# Designing a minibinder for a Strongyloidea WAP domain-containing protein

The target is a WAP domain-containing protein from Strongyloidea.

Target sequence: MCTVGLRGEPSVDRNNQLIRCGRSSDCSQGQMCDPNTRVCCKGNNRCPKDYVETGETCENGGCERPGDLCHRPKSGKVKICCTVDGP

Starting binder sequence: SYTYEAYILGIRIINGTPYVFARIKMYRPDGTLEDIMYARYPNVTIEEAERDLRRRGFKVKIELVFSQ

Backbone model:
């Protein structure tokens, strides 16, 4: 399942099974690898290149994972937490 | 390619946990500033936070602007 803060539905194969991943390049183009559940999700990634959304929002570096970036997406007002894409 | 500079601001205690805070400046390939982001590290020294930021490829500077 995709983490509640992420805007995409999970990607499934033709047997209706979740597609597991280590990083977003393991998923179809335009999808991202959920860093919490390690399944491919259909939503647009709003983080900088090589980062993916964790589903957390933040204001001033209040992200749970050490070193995650509190980033303002281009089209949104709410800052989001971004973690390095991959294990 | 994009480049990142990290500025270690100091330590803040939040709900009893000490955090090292850093401001992260993201620069476009032409050298102009694209964004300013923030990161925090629980229960570490400034040196440990600096080491992690450098491991991520960021250029690190220590500013220590917190006074509380």
């Amino acid at each position: 399942m995709c983490t509640v803060g992420l805007r995409g539905e999970p990607s499934v194969d033709r047997n209706n099974q979740l597609i597991r991943c280590g990083r977003s390049s393991d998923c179809s183009q335009g999808q991202m690898c959920d860093p919490n559940t390690r399944v491919c999700c259909k939503g647009n990634n709003r983080c900088p290149k090589d980062y993916v959304e964790t589903g957390e929002t933040c204001e001033n570096g209040g992200c749970e994972r050490p070193g995650d970036l509190c980033h303002r997406p281009k089209s949104g007002k709410v800052k989001i937490c971004c973690t390095v894409d991959g294990p | 390619s994009y480049t990142y500079e990290a500025y270690i601001l100091g330590i803040r205690i939040i709900n009893g946990t000490p955090y090292v805070f850093a401001r992260i400046k993201m620069y476009r390939p032409d050298g102009t500033l694209e964004d300013i982001m923030y990161a925090r590290y629980p229960n570490v020294t400034i040196e440990e936070a600096e080491r992690d930021l450098r491991r991520r490829g960021f250029k690190v500077k220590i500013e220590l602007v917190f006074s509380q």

Every structure and binding outcome here is predicted from models of the complex, not measured.

## 1. Met37Ile and Tyr41Ser

Is there any binding penalty from Met37Ile with Tyr41Ser? Yes, a large one is predicted, so the starting design remains the reference, the best design so far.

Both positions lie on the binder's third strand. Met37 rests against target Pro48, Leu69, Cys70 and His71, while Tyr41 covers target Pro66 and Gly67. The candidate cannot be placed reliably on the target, perhaps because its shorter side chains leave both patches poorly covered.

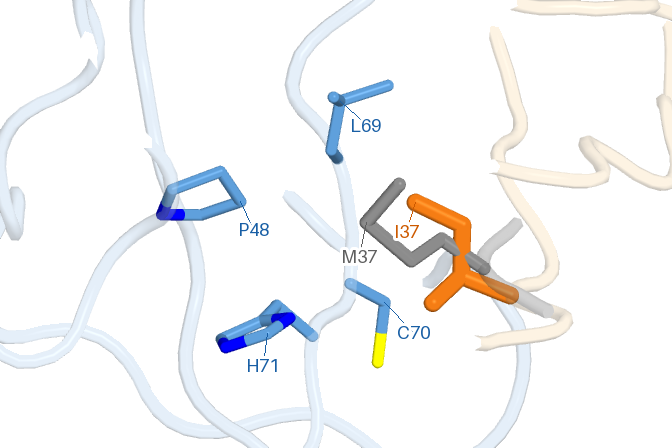
Met37Ile is overlaid on the earlier pose near target Pro48, Leu69, Cys70 and His71, with the old side chain gray, the new one orange and target residues blue. Only one of the repeated predictions is pictured each time, with dashes for its possible hydrogen bonds; the description keeps to bonds found in a majority of the models.

## 2. Arg12Glu, Pro29Lys, Ala39Ile and Tyr41Arg

Is complex formation favoured or disfavoured by these substitutions? It is strongly disfavoured in the prediction, and the reference stands.

Binder Arg12 and Pro29 make no lasting target contact, but Ala39 sits against target Gly67, beside the patch that binder Tyr41 covers. No dependable complex emerges. Isoleucine may crowd the site, and arginine may be a poor replacement for an aromatic ring.

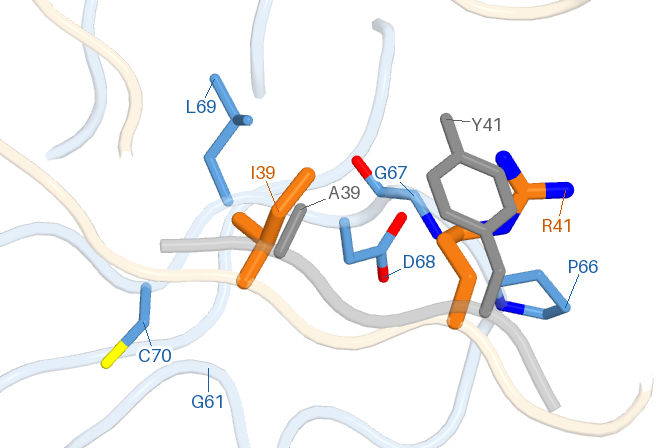
Ala39Ile and Tyr41Arg are overlaid on the earlier pose near target Gly61 and Pro66 through Cys70.

## 3. Ile36Thr and Tyr38Leu

Suppose you are deciding whether to order this candidate: should it bind better or worse than the reference? Better, according to the prediction, and both substitutions carry forward.

On the third strand, Leu38 keeps the tyrosine's backbone hydrogen bond to target Cys70 and adds packing against target Gly61. Binder position 36 has no steady contact either way. Elsewhere, binder Ile24 reaches target Leu69, and binder Arg56 gains a hydrogen bond to the backbone of target Gly67. A closer overall fit may explain the gain.

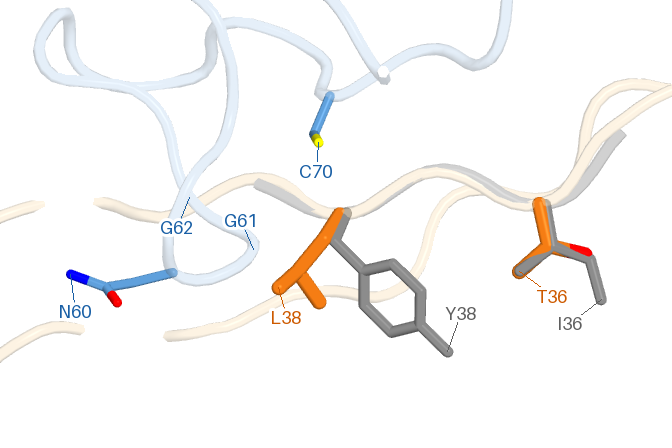
Tyr38Leu and Ile36Thr appear with target Asn60, Gly61, Gly62 and Cys70.

## 4. Arg23Ile, Met37Phe, Arg40Thr and Val65Pro

Does this set carry a binding penalty? None; it brings a predicted bonus and becomes the reference.

Binder Phe37 touches target Pro48, Leu69 and His71, trading methionine's Cys70 contact for Pro48. Thr40 preserves arginine's contacts with target Gly62, Cys63 and Gly67 and adds a backbone hydrogen bond to Asp68, plausibly because threonine suits strands. Binder positions 23 and 65 still lack steady contacts.

Binder Tyr19 and Pro42 also gain contacts with target Gly62 and Glu64, respectively, while binder Ile24, Met26 and Asp35 lose theirs. No single substitution can take the credit.

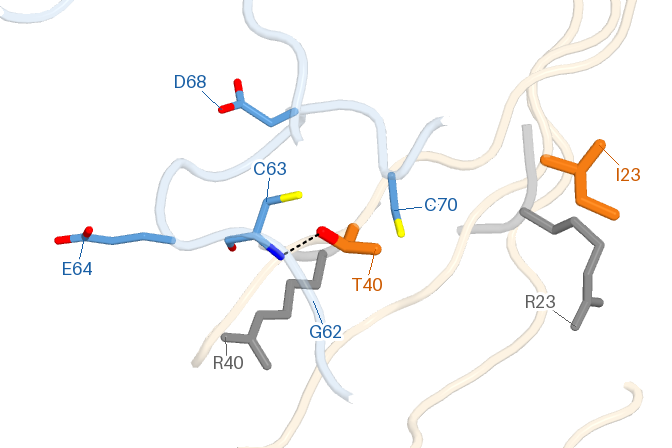
Arg40Thr and Arg23Ile appear with target Gly62, Cys63, Glu64, Asp68 and Cys70.

## 5. Ile14Arg, Tyr41Arg, Pro42Ser and Ala49Leu

Do these substitutions favour or disfavour the complex? They heavily disfavour it in the model and are dropped.

In the reference, first-strand Ile14 meets target Gly61, and binder Tyr41 and Pro42 together cover target Glu64, Pro66 and Gly67. Ala49, in the binder's helix, has no regular partner. The candidate finds no convincing placement, which suggests that charged or small polar groups cannot replace this packing.

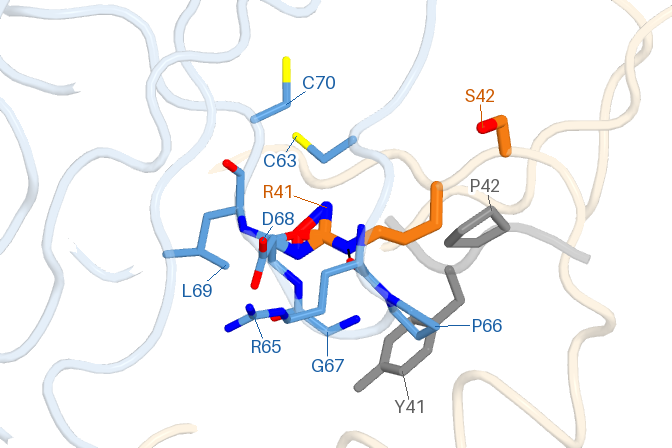
Tyr41Arg and Pro42Ser appear with target Cys63 and Arg65 through Cys70.

## 6. Asp52Leu and Arg56Glu

If you order this pair, should you expect better or worse binding? Far worse is the prediction, so the reference holds.

Both sit in the binder's helix. Asp52 only grazes target Gly67, whereas Arg56 packs against it and hydrogen-bonds to the backbone of target Pro66. Glutamate cannot donate such a bond, one possible reason the candidate has no reliable binding position.

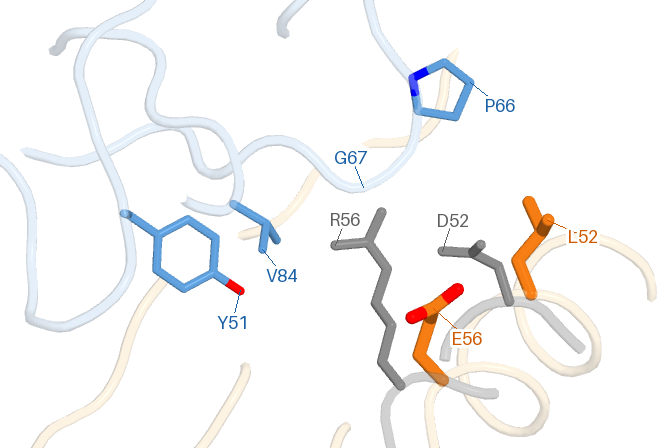
Arg56Glu and Asp52Leu appear with target Tyr51, Pro66, Gly67 and Val84.

## 7. Phe37Tyr, Leu38Ile, Ala39Tyr and Asp52Glu

Is there a binding cost to these substitutions? Yes, a steep predicted cost, and none is kept.

Binder Ala39 lightly touches target Gly67, Asp68 and Leu69, and tyrosine may not fit there. Tyr37 adds a polar hydroxyl to the ring that meets target Pro48 and Leu69. The substitutions at binder positions 38 and 52 look milder, but without a trustworthy complex the cause stays uncertain.

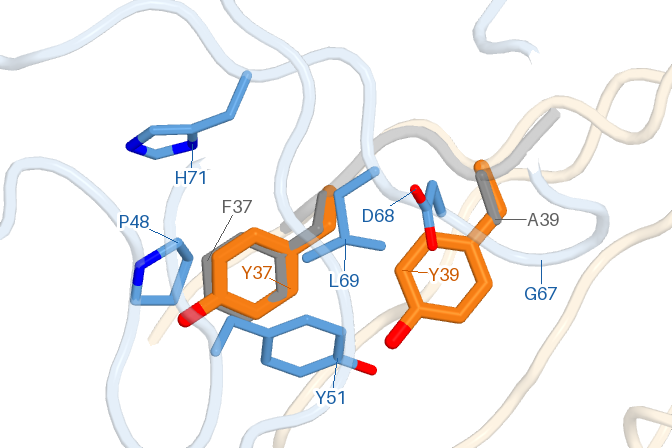
Phe37Tyr and Ala39Tyr are overlaid on the earlier pose near target Pro48, Tyr51, Gly67 through Leu69, and His71.

## 8. Met26Arg and Ser67Leu

Is association with the target favoured or disfavoured by this pair? It is predicted to be favoured, and the candidate becomes the reference.

Met26, on the binder's second strand, has no steady contact by this stage. Arg26 hydrogen-bonds to the backbone of target Lys49 and forms a salt bridge with target Asp50. Binder loop position 67 stays off the interface, and binder Phe37 loses target His71. The new charge pairing is the likelier source of the gain, though it is not tested alone.

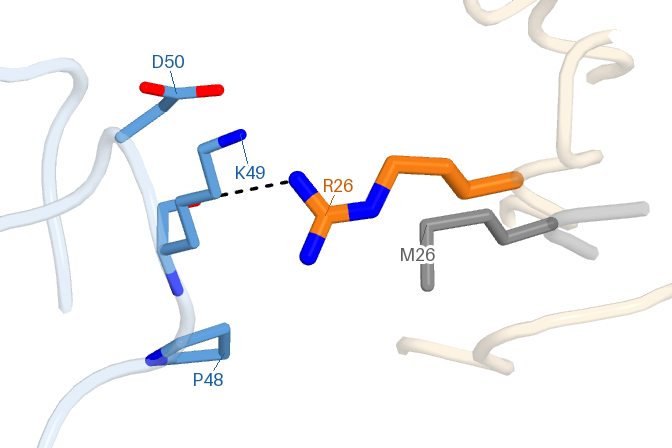
Met26Arg appears with target Pro48, Lys49 and Asp50.

## 9. Asp35Arg, Ala39Ser, Thr40Arg and Tyr41Phe

Would ordering this candidate get you a better or worse binder? A much worse one, as modelled, and the reference is unchanged.

The binder docks differently. Its Arg35 forms a salt bridge with target Asp50 but lies near the like-charged Lys49. Arg40 exchanges threonine's hydrogen bonds to target Cys63, Gly67 and Asp68 for one to Tyr51. Binder Ser39 skims target Tyr51 and Val84, and Phe41 meets target Gly67 and Val84, leaving Pro66. The salt bridge apparently cannot make up for the lost strand pairing.

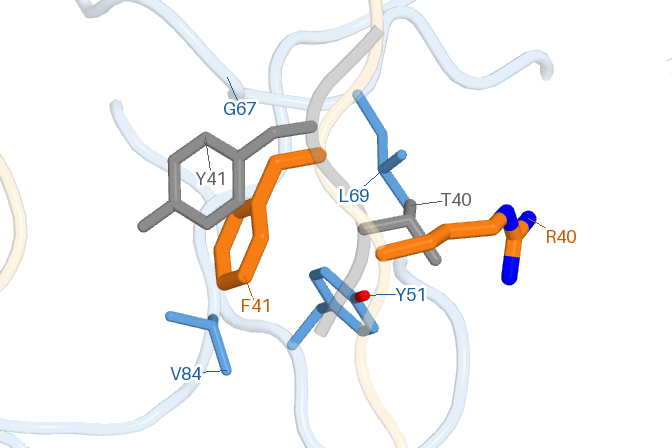
Thr40Arg and Tyr41Phe appear near target Tyr51, Gly67, Leu69 and Val84, with the old binder overlaid on the new pose.

## 10. Phe37Thr and Ala39Leu

Any binding penalty from Phe37Thr with Ala39Leu? Yes, a severe one is computed, and both are discarded.

Threonine removes the binder ring that covers target Pro48 and Leu69, while leucine adds bulk beside target Gly67 through Leu69. No clear docking results. Either lost coverage or crowding of the paired strands could be responsible.

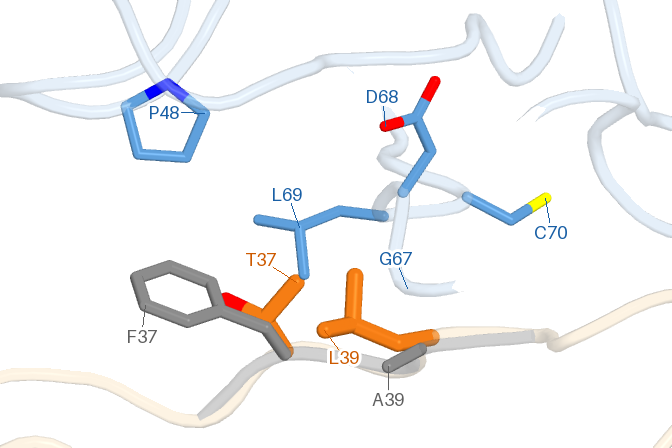
Ala39Leu and Phe37Thr are overlaid on the earlier pose near target Pro48 and Gly67 through Cys70.

## 11. Tyr19Gln, Arg26Ser, Pro42Tyr and Phe58Ile

Does this combination favour or disfavour complex formation? The prediction sharply disfavours it, leaving the reference in place.

Binder Tyr19 leans on target Gly62, Arg26 pairs with target Asp50, and Pro42 lies against target Glu64 and Pro66. Phe58, in a binder loop, just brushes target Tyr51. The candidate has no credible placement, possibly because several supports change at once.

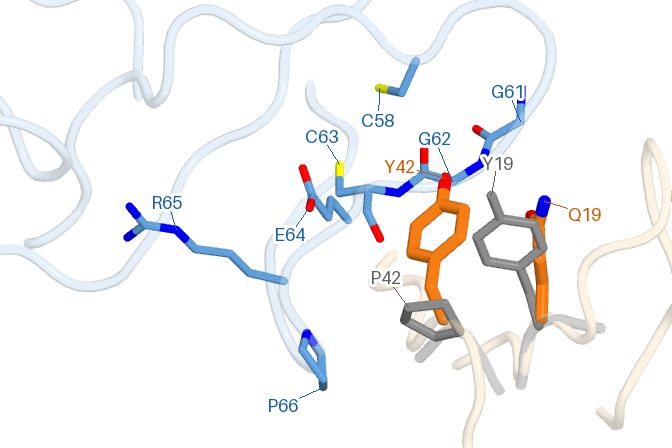
Pro42Tyr and Tyr19Gln are overlaid on the earlier pose near target Cys58 and Gly61 through Pro66.

## 12. Ile14Val and Pro42Ala

Before ordering this pair, would you expect binding to improve or drop? It is predicted to drop greatly, and neither is retained.

Each trims a binder side chain that touches the target, Ile14 at target Gly61 and Pro42 at target Glu64 and Pro66. Alanine also removes proline's backbone restraint. The model settles on no firm complex, so even modest trimming may matter here.

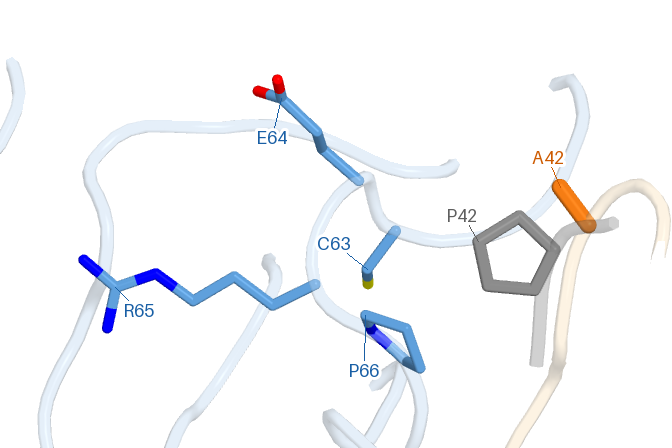
Pro42Ala appears with target Cys63 through Pro66.

## 13. Ile14Val and Arg26Tyr

Does binding pay a price for Ile14Val with Arg26Tyr? Yes, predicted binding weakens, and the reference stays.

Binder Val14 loses the packing on target Gly61 and only grazes Asn60. Tyr26 gives up arginine's bonds to target Lys49 and Asp50 for a faint touch on Tyr51. The previous candidate shares Ile14Val and falls further, which hints that Pro42Ala is costly there.

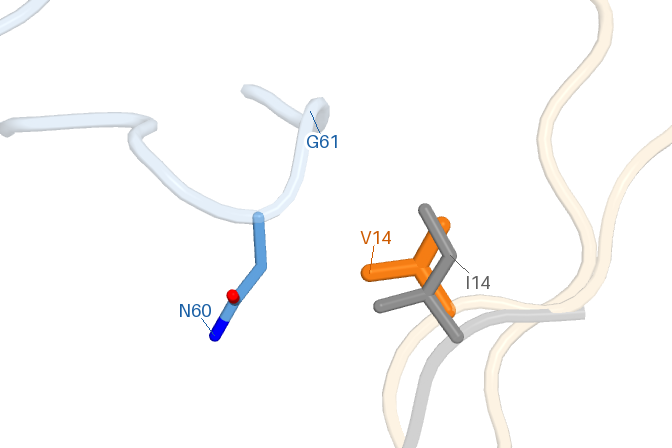
Ile14Val appears with target Asn60 and Gly61.

## 14. Tyr41Asp and Pro42Phe

Is the complex favoured or disfavoured by these neighbouring substitutions? It is strongly disfavoured in the model, and both are set aside.

Binder Tyr41 and Pro42 both lie against target Pro66. Aspartate offers that nonpolar ring a charge, and phenylalanine is bulkier and less constrained than proline. Either could hurt, but the candidate yields no dependable structure to distinguish them.

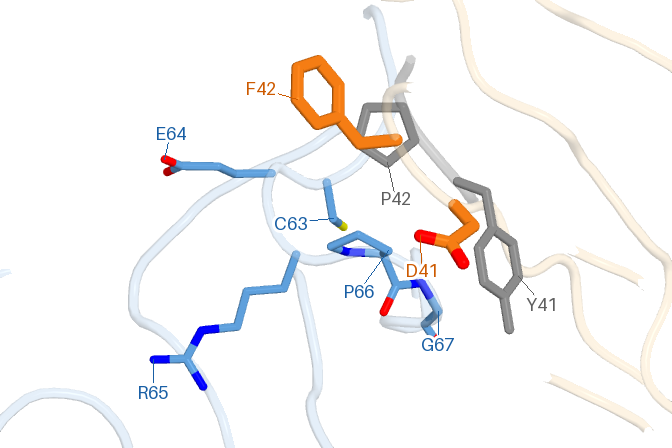
Pro42Phe and Tyr41Asp are overlaid on the earlier pose near target Cys63 through Gly67.

## 15. Pro42Val and Asp52Gly

You are weighing an order for this candidate: does it bind better or worse? Worse, by prediction, so it is not adopted.

Binder Val42 keeps target Glu64, leaves Pro66 and gains packing and a backbone hydrogen bond with Cys63. Gly52 scarcely reaches target Pro66. The binder shifts, bringing its Tyr2 to target Lys49 and Asp50 and its Tyr4 to Asp50. These gains seem not to repay the loss of its Ile14 and Tyr19 packing and its Arg26 salt bridge.

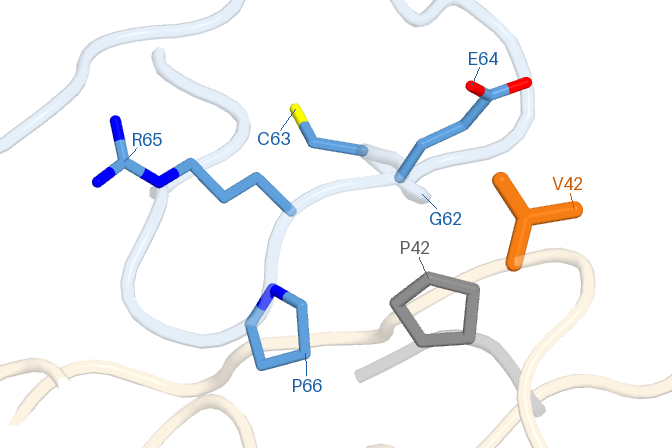
Pro42Val appears with target Gly62 through Pro66.

## 16. Thr40Met and Tyr41Thr

Is any binding penalty attached to this pair? Yes, a large one is expected, and the reference remains.

Binder Met40 touches target Gly61 and bonds to the Cys63 backbone, but lacks threonine's backbone bonds to Gly67 and Asp68. Thr41 meets target Arg65 and Pro66 instead of Pro66 and Gly67. The binder shifts, with the same gains and losses elsewhere as in the previous candidate. Broken strand pairing may explain the deeper fall.

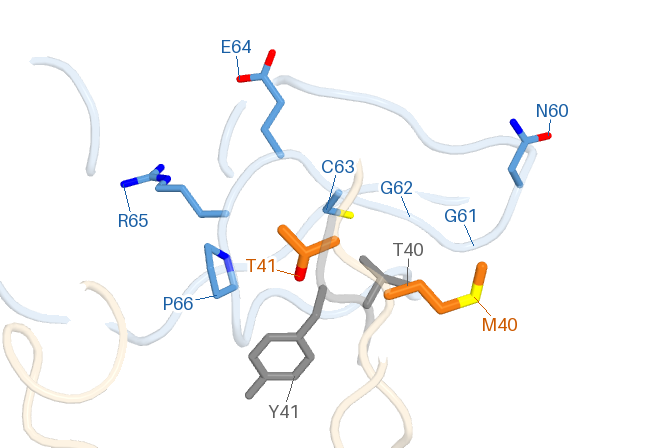
Thr40Met and Tyr41Thr appear with target Asn60 through Pro66.

## 17. Arg26His and Asp52His

Do these histidines favour or disfavour complex formation? They are predicted to disfavour it greatly and are not carried forward.

Binder His26 packs against and hydrogen-bonds to target Tyr51, abandoning Lys49 and Asp50. His52 rests on target Pro66. Binder Thr40 gains a hydrogen bond to the backbone of target Gly61, while binder Ile14 loses its contact there. Shorter and mostly neutral, histidine probably cannot replace arginine's charge pairing, though His52 may contribute too.

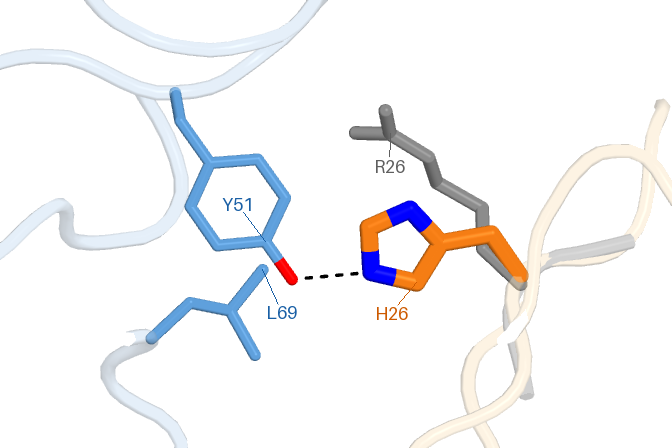
Arg26His appears near target Tyr51 and Leu69, with the old binder overlaid on the new pose.

## What this target wants from a binder

The best design is candidate 8, predicted to bind far better than the start. It carries Arg23Ile, Met26Arg, Ile36Thr, Met37Phe, Tyr38Leu, Arg40Thr, Val65Pro and Ser67Leu.

Final binder sequence: SYTYEAYILGIRIINGTPYVFAIIKRYRPDGTLEDTFLATYPNVTIEEAERDLRRRGFKVKIELPFLQ

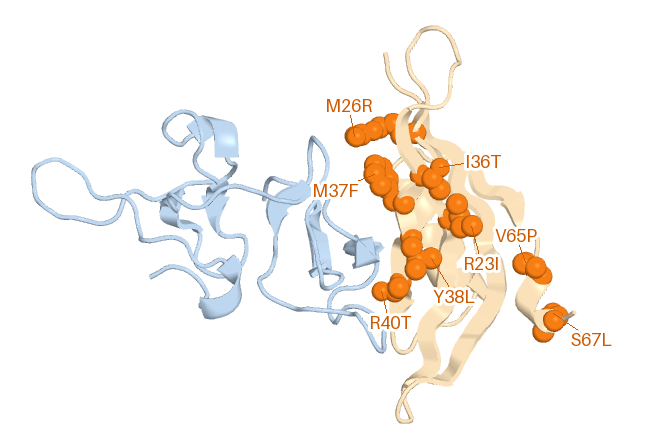
The whole final complex shows the target in pale blue and the binder in pale orange, with side chains that differ from the start as orange spheres.

The predictions favour a binder strand that pairs with the target's backbone, Leu38 with target Cys70 and Thr40 with target Gly67 and Asp68. Along that strand they favour a large nonpolar side chain at 37, a small alanine at 39, and the rings of Tyr41 and Pro42 against target Pro66. Around it, binder Ile14 and Tyr19 cover target Gly61 and Gly62, Arg26 offers a positive charge to target Asp50, and Arg56 donates a hydrogen bond to the backbone of target Pro66.

The predictions argue against enlarging binder Ala39, shortening Ile14, or replacing Arg26, Tyr41, Pro42 or Arg56, although each warning comes from substitutions made in combination. They also disfavour new contacts that come at the cost of shifting the binder from this arrangement.